# Substitutions in a minibinder against a YbaB/EbfC family protein

The target was a YbaB/EbfC family DNA-binding protein from Streptosporangiaceae.

Target sequence: MTATYQDRVLRETGMTPSADPRGTAGDQELDRLLSGYREDVAALERLNDQVTAVRGRGRAAQGRVVAEVTQTGGLTGLTIDPRAMRLGSDALAEAILEAAGAAAREAEQAAADLVIPFITGTPLDDGSGPDDRRGGRRR

Starting binder sequence: DEEEEEIEEIIEEMEAFARRIEEMVEGGKSITEIIETIITMPREMGPKIPRKIKNPETLKELIRLLKGTILLPLILLA

All structures and changes in binding described here were computed, and none was measured.

## Step 1: Glu15Leu

Once Glu15Leu was made, the predicted interaction with the target was undermined relative to the starting design, which served as the reference (the best design so far). Glu15, in the binder's first helix, had rested against target Tyr5, whereas leucine found no steady partner. The binder shifted, and its Ala18 left Tyr5 while its Glu22 lost a salt bridge to target Arg8. Glutamate may have helped seat this helix in a way that a branched hydrocarbon could not.

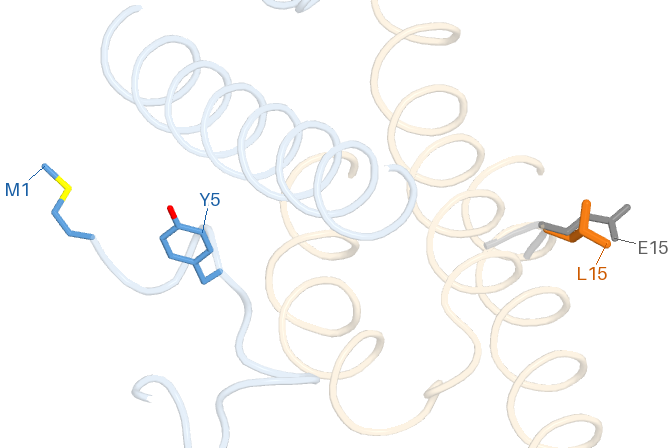
Glu15Leu near target Met1 and Tyr5, with the old side chain in gray, the new one in orange and target residues in blue. Each close-up shows one of several predicted models, with close polar atoms joined by dashes; some don't hold up in repeat predictions, and the text doesn't count them.

## Step 2: Met14Leu and Pro47Asp

When Met14Leu and Pro47Asp were introduced, we saw tighter predicted binding. In the first helix, Leu14 only grazed target Tyr5, where methionine had packed, and position 47 in the second helix had no steady contact before or after. Elsewhere, binder Ile35 reached target Leu47, Ile70 reached Tyr37, and Leu71 traded Thr13 for Thr122. The benefit may therefore have been indirect, and neither substitution could be credited alone. Both were carried forward in the new reference.

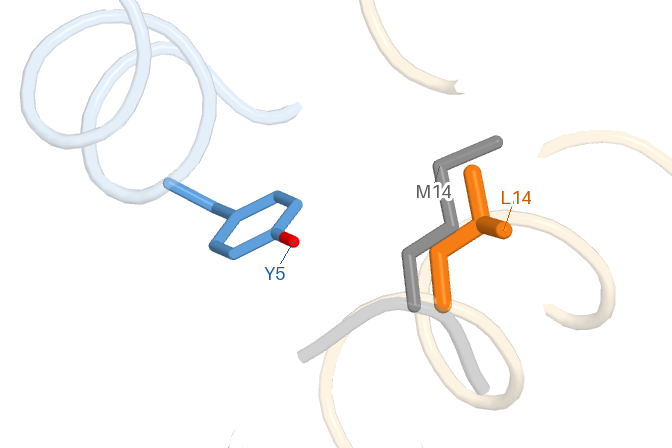
Met14Leu beside target Tyr5.

## Step 3: Glu57Ile and Leu59Gln

In comparison to the reference, the binder carrying Glu57Ile and Leu59Gln showed a large loss of predicted affinity. Both sites lay in the third helix. Ile57 reached target Pro21 and Arg22, where glutamate had held no steady contact, and Gln59 still lay against target Leu30. A polar amide is a poorer partner for leucine than another leucine is, which could explain the loss, although the pair was not separated.

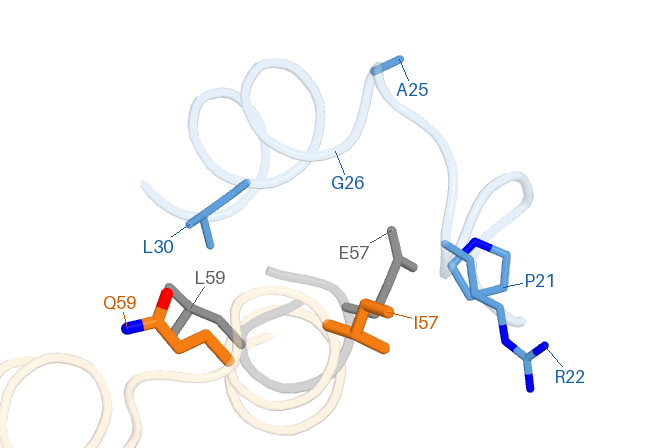
Glu57Ile and Leu59Gln with target Pro21, Arg22, Ala25, Gly26 and Leu30.

## Step 4: Glu15Ala and Ser30Ala

When the binder took on Glu15Ala and Ser30Ala, its modelled engagement with the target was impaired. Alanine at 15 gave up the packing on target Tyr5, as leucine had. In the loop before the second helix, Ser30 had brushed target Gln71 and Thr72, while Ala30 brushed only Gln71. The missing Tyr5 contact seemed the likelier cause, though the serine hydroxyl might also have mattered.

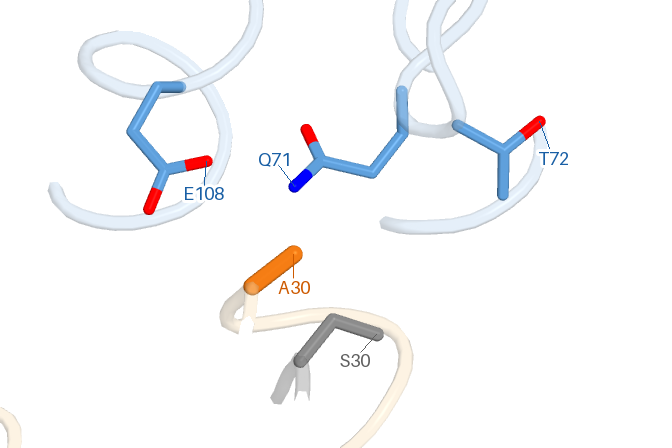
Ser30Ala near target Gln71, Thr72 and Glu108.

## Step 5: Leu14Phe and Leu72Tyr

For the binder in complex with the target, Leu14Phe with Leu72Tyr was predicted to reduce affinity sharply. Phe14 lost even the light touch on target Tyr5. In the third helix, Leu72 had packed against target Glu12 and Thr13, while tyrosine lay against Tyr5, Arg8 and Glu12. Reaching new partners brought no net benefit, perhaps because one or both rings were too bulky for this region.

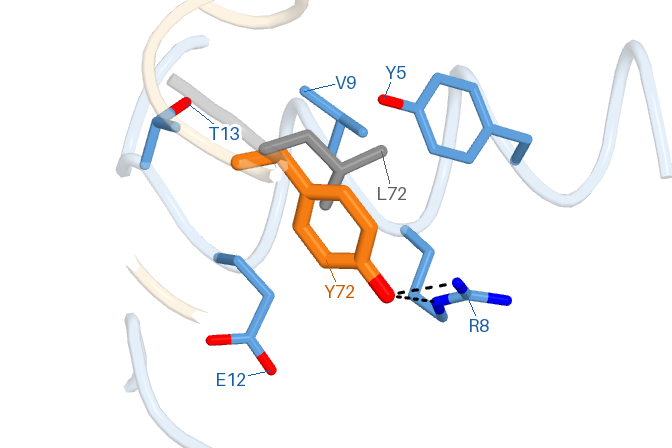
Leu72Tyr among target Tyr5, Arg8, Val9, Glu12 and Thr13.

## Step 6: Leu59Gly and Leu72Asn

Once Leu59Gly and Leu72Asn were made, the computed interaction was severely undermined. Gly59, lacking a side chain, hardly reached target Leu30. Asn72 left target Glu12 and Thr13 and only skimmed Leu124. A new salt bridge from binder Asp47 to target Arg38 did not compensate. Both substitutions removed hydrophobic surface, and both residues favor helices less than leucine does, so either could have contributed.

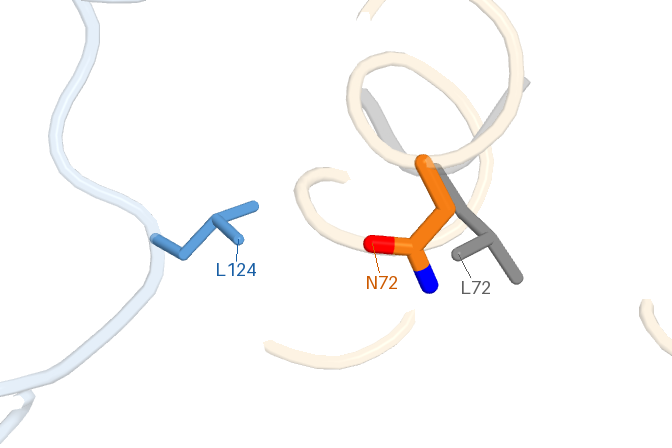
Leu72Asn near target Leu124, with the old binder laid onto the new pose.

## Step 7: Glu22Phe and Ile39Trp

Introducing Glu22Phe and Ile39Trp gave looser predicted binding. Phenylalanine could not keep the salt bridge from the first helix to target Arg8 and found no replacement. In the second helix, Trp39 retained isoleucine's contacts with target Leu44 and Glu45 but lost Asn48, and nearby binder Pro42 came off target Val41. The missing charge pair, an awkwardly large ring, or both may have been responsible.

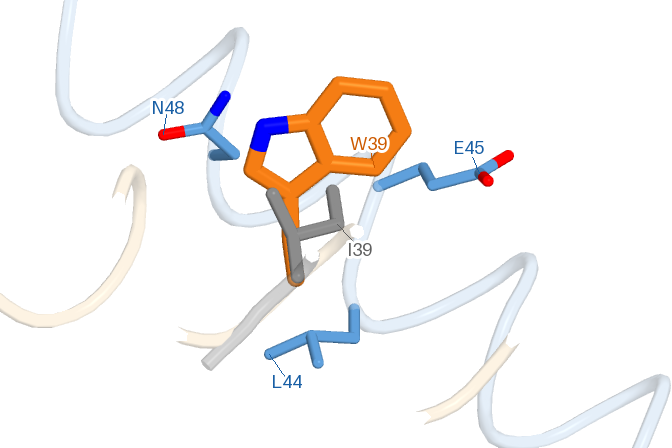
Ile39Trp against target Leu44, Glu45 and Asn48.

## Step 8: Asn55Asp

Compared with the reference, the binder carrying Asn55Asp showed a loss of predicted affinity. This loop position before the third helix had no steady target contact with either residue. Elsewhere, binder Ile31 gained a backbone hydrogen bond to target Gln71, and Leu74 reached target Val115. These contacts did not explain the result.

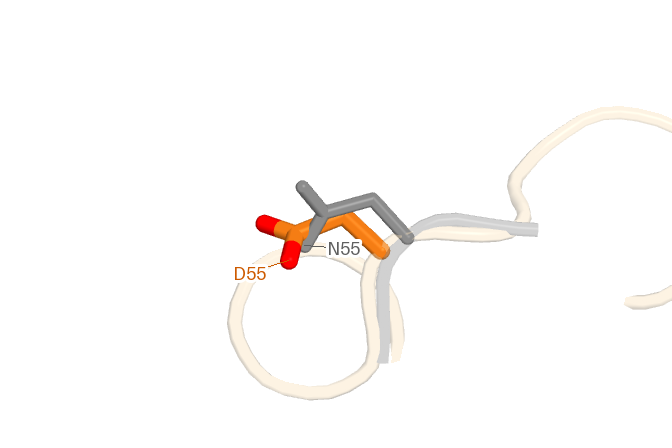
Asn55Asp, with no target residue close enough to be drawn.

## Step 9: Glu15Ala

When the binder took on Glu15Ala alone, its predicted engagement was greatly impaired. The contact with target Tyr5 vanished, the binder moved, and its Pro42 left target Val41. Binder Lys60 gained a salt bridge to target Asp27, but Glu57 also came near that like charge. Since neither alanine nor leucine had held Tyr5, the longer, polar glutamate appeared to suit position 15 better.

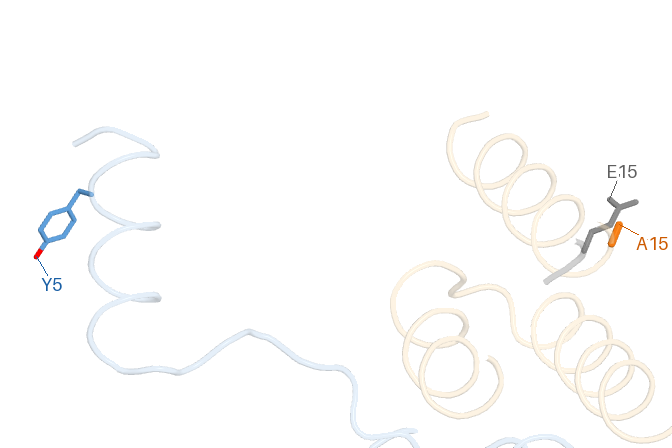
Glu15Ala beside target Tyr5.

## Step 10: Ile11Arg and Lys67Ser

In the complex, Ile11Arg with Lys67Ser was computed to be a strongly affinity-reducing change. Ile11 in the first helix had only grazed target Met1 and Thr2, and arginine made no steady contact. Lys67 in the third helix had laid its chain against target Tyr37 and paired its charge with Asp40. Short, neutral serine merely brushed these and Leu124, and the binder shifted. Losing both roles of the lysine was the more plausible cause, though it was not isolated.

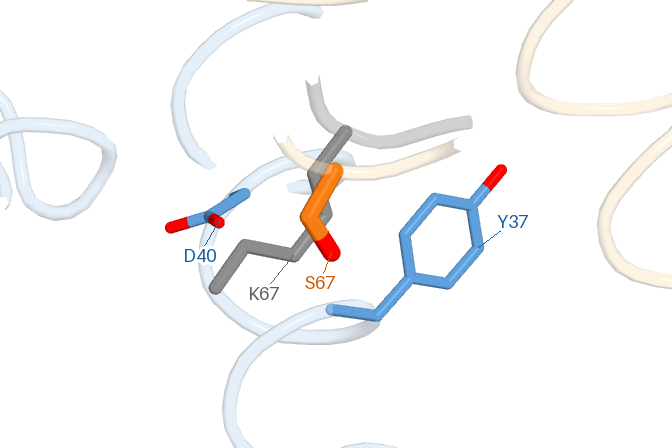
Lys67Ser near target Tyr37 and Asp40, with the old binder laid onto the new pose.

## Step 11: Lys60Arg

Once Lys60Arg was made, the predicted interaction was badly undermined, even though the charge was conserved. In the third helix, Lys60 had packed along target Glu29, Leu30 and Leu33 and formed a salt bridge with Glu29. Arginine kept only Leu33. Binder Arg64 also lost its bridge to Glu29, gaining a hydrogen bond to the backbone of target Thr16. The broad guanidinium group apparently could not fit where the slimmer lysine had.

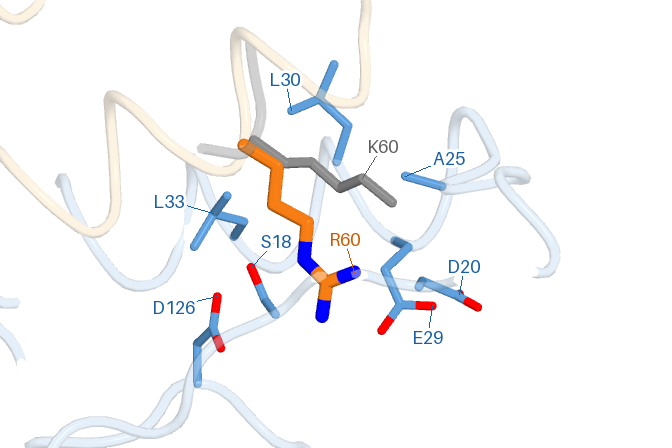
Lys60Arg with target Ser18, Asp20, Ala25, Glu29, Leu30, Leu33 and Asp126.

## Step 12: Arg64Gln and Thr69Trp

With Arg64Gln and Thr69Trp introduced into the third helix, we saw much looser modelled binding. Arg64 had bridged to target Glu29 and Asp126 and packed on Ser18 and Leu33, while neutral glutamine just touched Leu33. Thr69 had hydrogen-bonded to target Tyr5, but tryptophan found no steady partner. The binder moved, and its Leu71 left target Leu124. Each substitution removed polar interactions, so the blame could not be assigned to one.

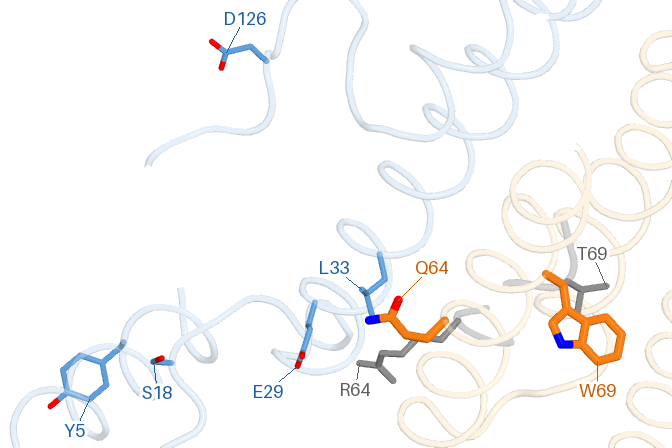
Arg64Gln and Thr69Trp with target Tyr5, Ser18, Glu29, Leu33 and Asp126.

## Step 13: Leu74Ile

In comparison to the reference, the binder carrying Leu74Ile showed a drop in predicted affinity. Late in the third helix, both isomers packed against target Phe118 and Ile119, but neighboring binder Leu71 lost target Thr122. Isoleucine branches closer to the backbone, which may have disturbed the local fit, although the contacts offered only that small clue.

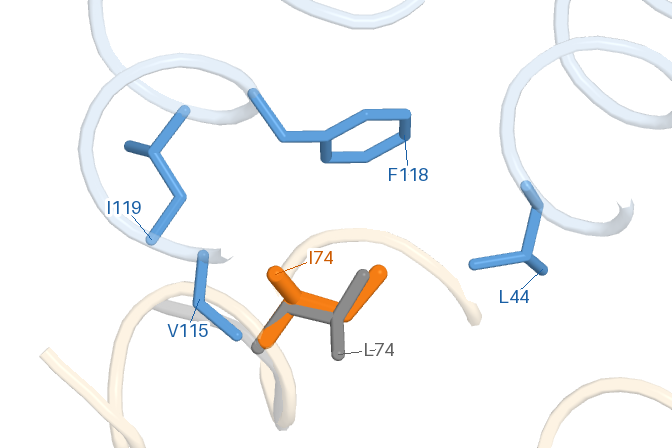
Leu74Ile among target Leu44, Val115, Phe118 and Ile119.

## Step 14: Glu22Lys

When the binder took on Glu22Lys, its engagement was predicted to be impaired. Reversing the charge removed the salt bridge to target Arg8, and lysine made no steady contact. Together with the earlier phenylalanine variant, this suggested that an acidic residue suited the position facing that arginine.

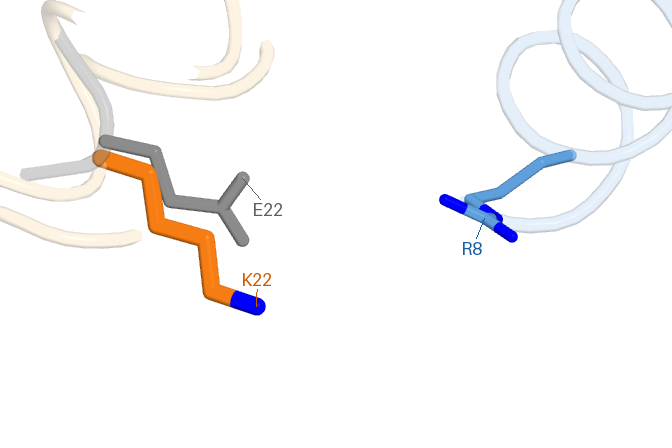
Glu22Lys near target Arg8.

## Step 15: Glu15Ala and Gly68Ala

For the bound binder, Glu15Ala with Gly68Ala was a predicted affinity-reducing change. Position 15 again lost target Tyr5. In the third helix, Gly68 had skimmed target Val9, Thr13 and Met15, whereas alanine skimmed Leu124. The binder shifted and its Lys67 left target Tyr37. Because Glu15Ala alone had fared worse still, this step gave no evidence that the methyl group at 68 was itself harmful.

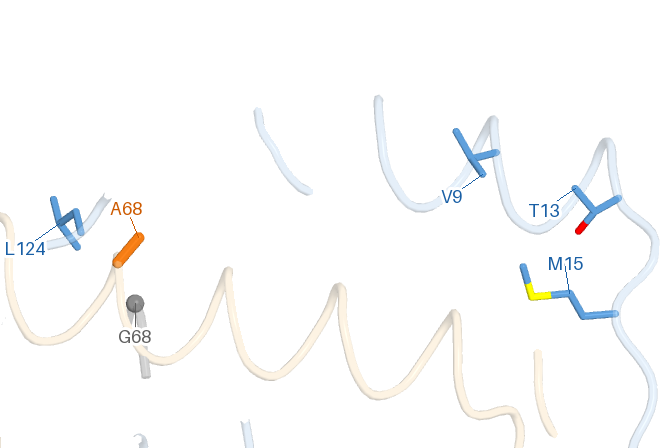
Gly68Ala with target Val9, Thr13, Met15 and Leu124.

## Step 16: Ile35Val and Ile39Met

Once Ile35Val and Ile39Met were made, the predicted interaction was preserved at about the level of the reference. In the second helix, the shorter Val35 kept target Asn48 but lost Leu47, while flexible Met39 kept isoleucine's partners, target Leu44, Glu45 and Asn48. This face seemed to tolerate modest hydrophobic exchanges, but the pair was not carried forward.

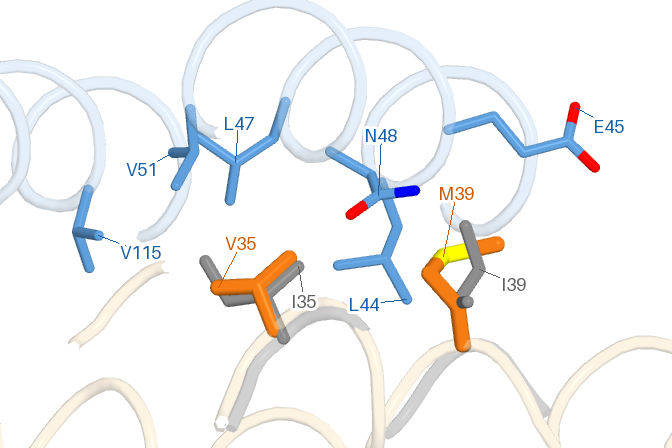
Ile35Val and Ile39Met with target Leu44, Glu45, Leu47, Asn48, Val51 and Val115.

## Step 17: Ile70Trp

Introducing Ile70Trp gave tighter predicted binding. In the third helix, Ile70 had packed only against target Tyr37. Tryptophan kept that contact, hydrogen-bonded to Tyr37, and extended to Asp40, Leu44 and Phe118. Binder Ile38 and Pro42 also settled on target Leu44, although Leu74 lost Ile119. The indole probably filled space that isoleucine had left open, offering both a broad nonpolar face and a hydrogen bond donor. The substitution was kept.

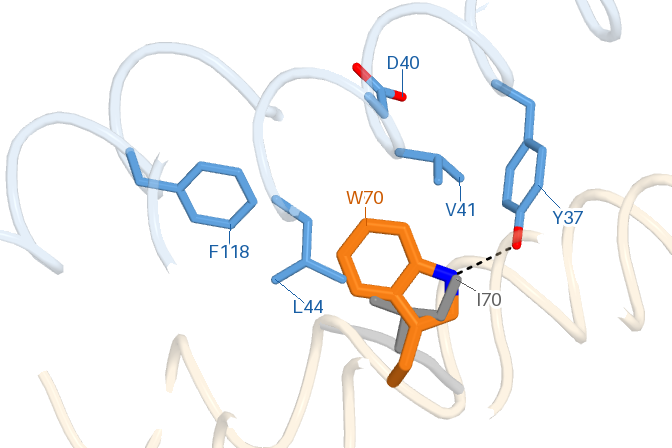
Ile70Trp among target Tyr37, Asp40, Val41, Leu44 and Phe118.

## The final design and what the target wanted

The best design combined Met14Leu, Pro47Asp and Ile70Trp. It was predicted to bind far better than the starting design, with a confidently modelled interface.

Final binder sequence: DEEEEEIEEIIEELEAFARRIEEMVEGGKSITEIIETIITMPREMGDKIPRKIKNPETLKELIRLLKGTWLLPLILLA

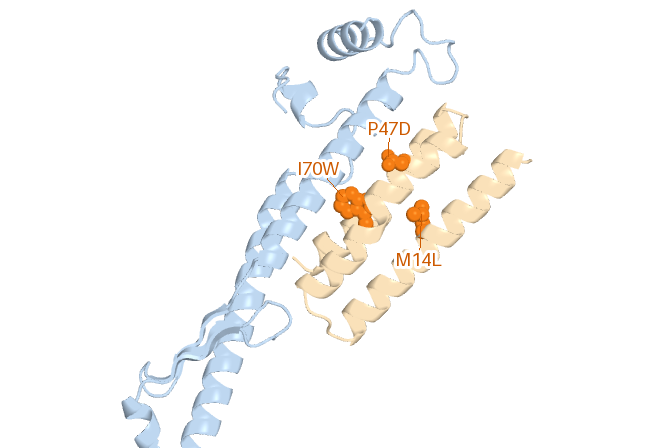
The final complex, with the target in pale blue, the binder in pale orange and side chains that differ from the start as orange spheres.

The binder's second and third helices carried the final interface. The predictions favored tryptophan at 70, against target Tyr37, Asp40, Leu44 and Phe118, with leucine at 74 beside Phe118. Medium-sized hydrophobic residues suited 35 and 39, facing the target surface from Leu44 to Asn48. Leucines at 59 and 72 also looked worth retaining, although they were changed only in pairs. Binder Ile31, Ile63, Leu71 and Ile75 added packing but were never varied.

The target's acidic residues favored basic partners: lysine specifically at 60 for Asp27 and Glu29 and, on evidence from paired substitutions, Arg64 for Glu29 and Lys67 for Asp40 and Asp126. The predictions also favored keeping binder Glu15, Glu22 and Asn55, even though these were not among the final interface contacts.

The changes to avoid, by these predictions, were removing charge pairs, replacing packed leucines with polar or tiny residues, and assuming that lysine to arginine or leucine to isoleucine would be harmless. Added aromatic bulk was favored only at 70, where the ring gained both packing and a hydrogen bond.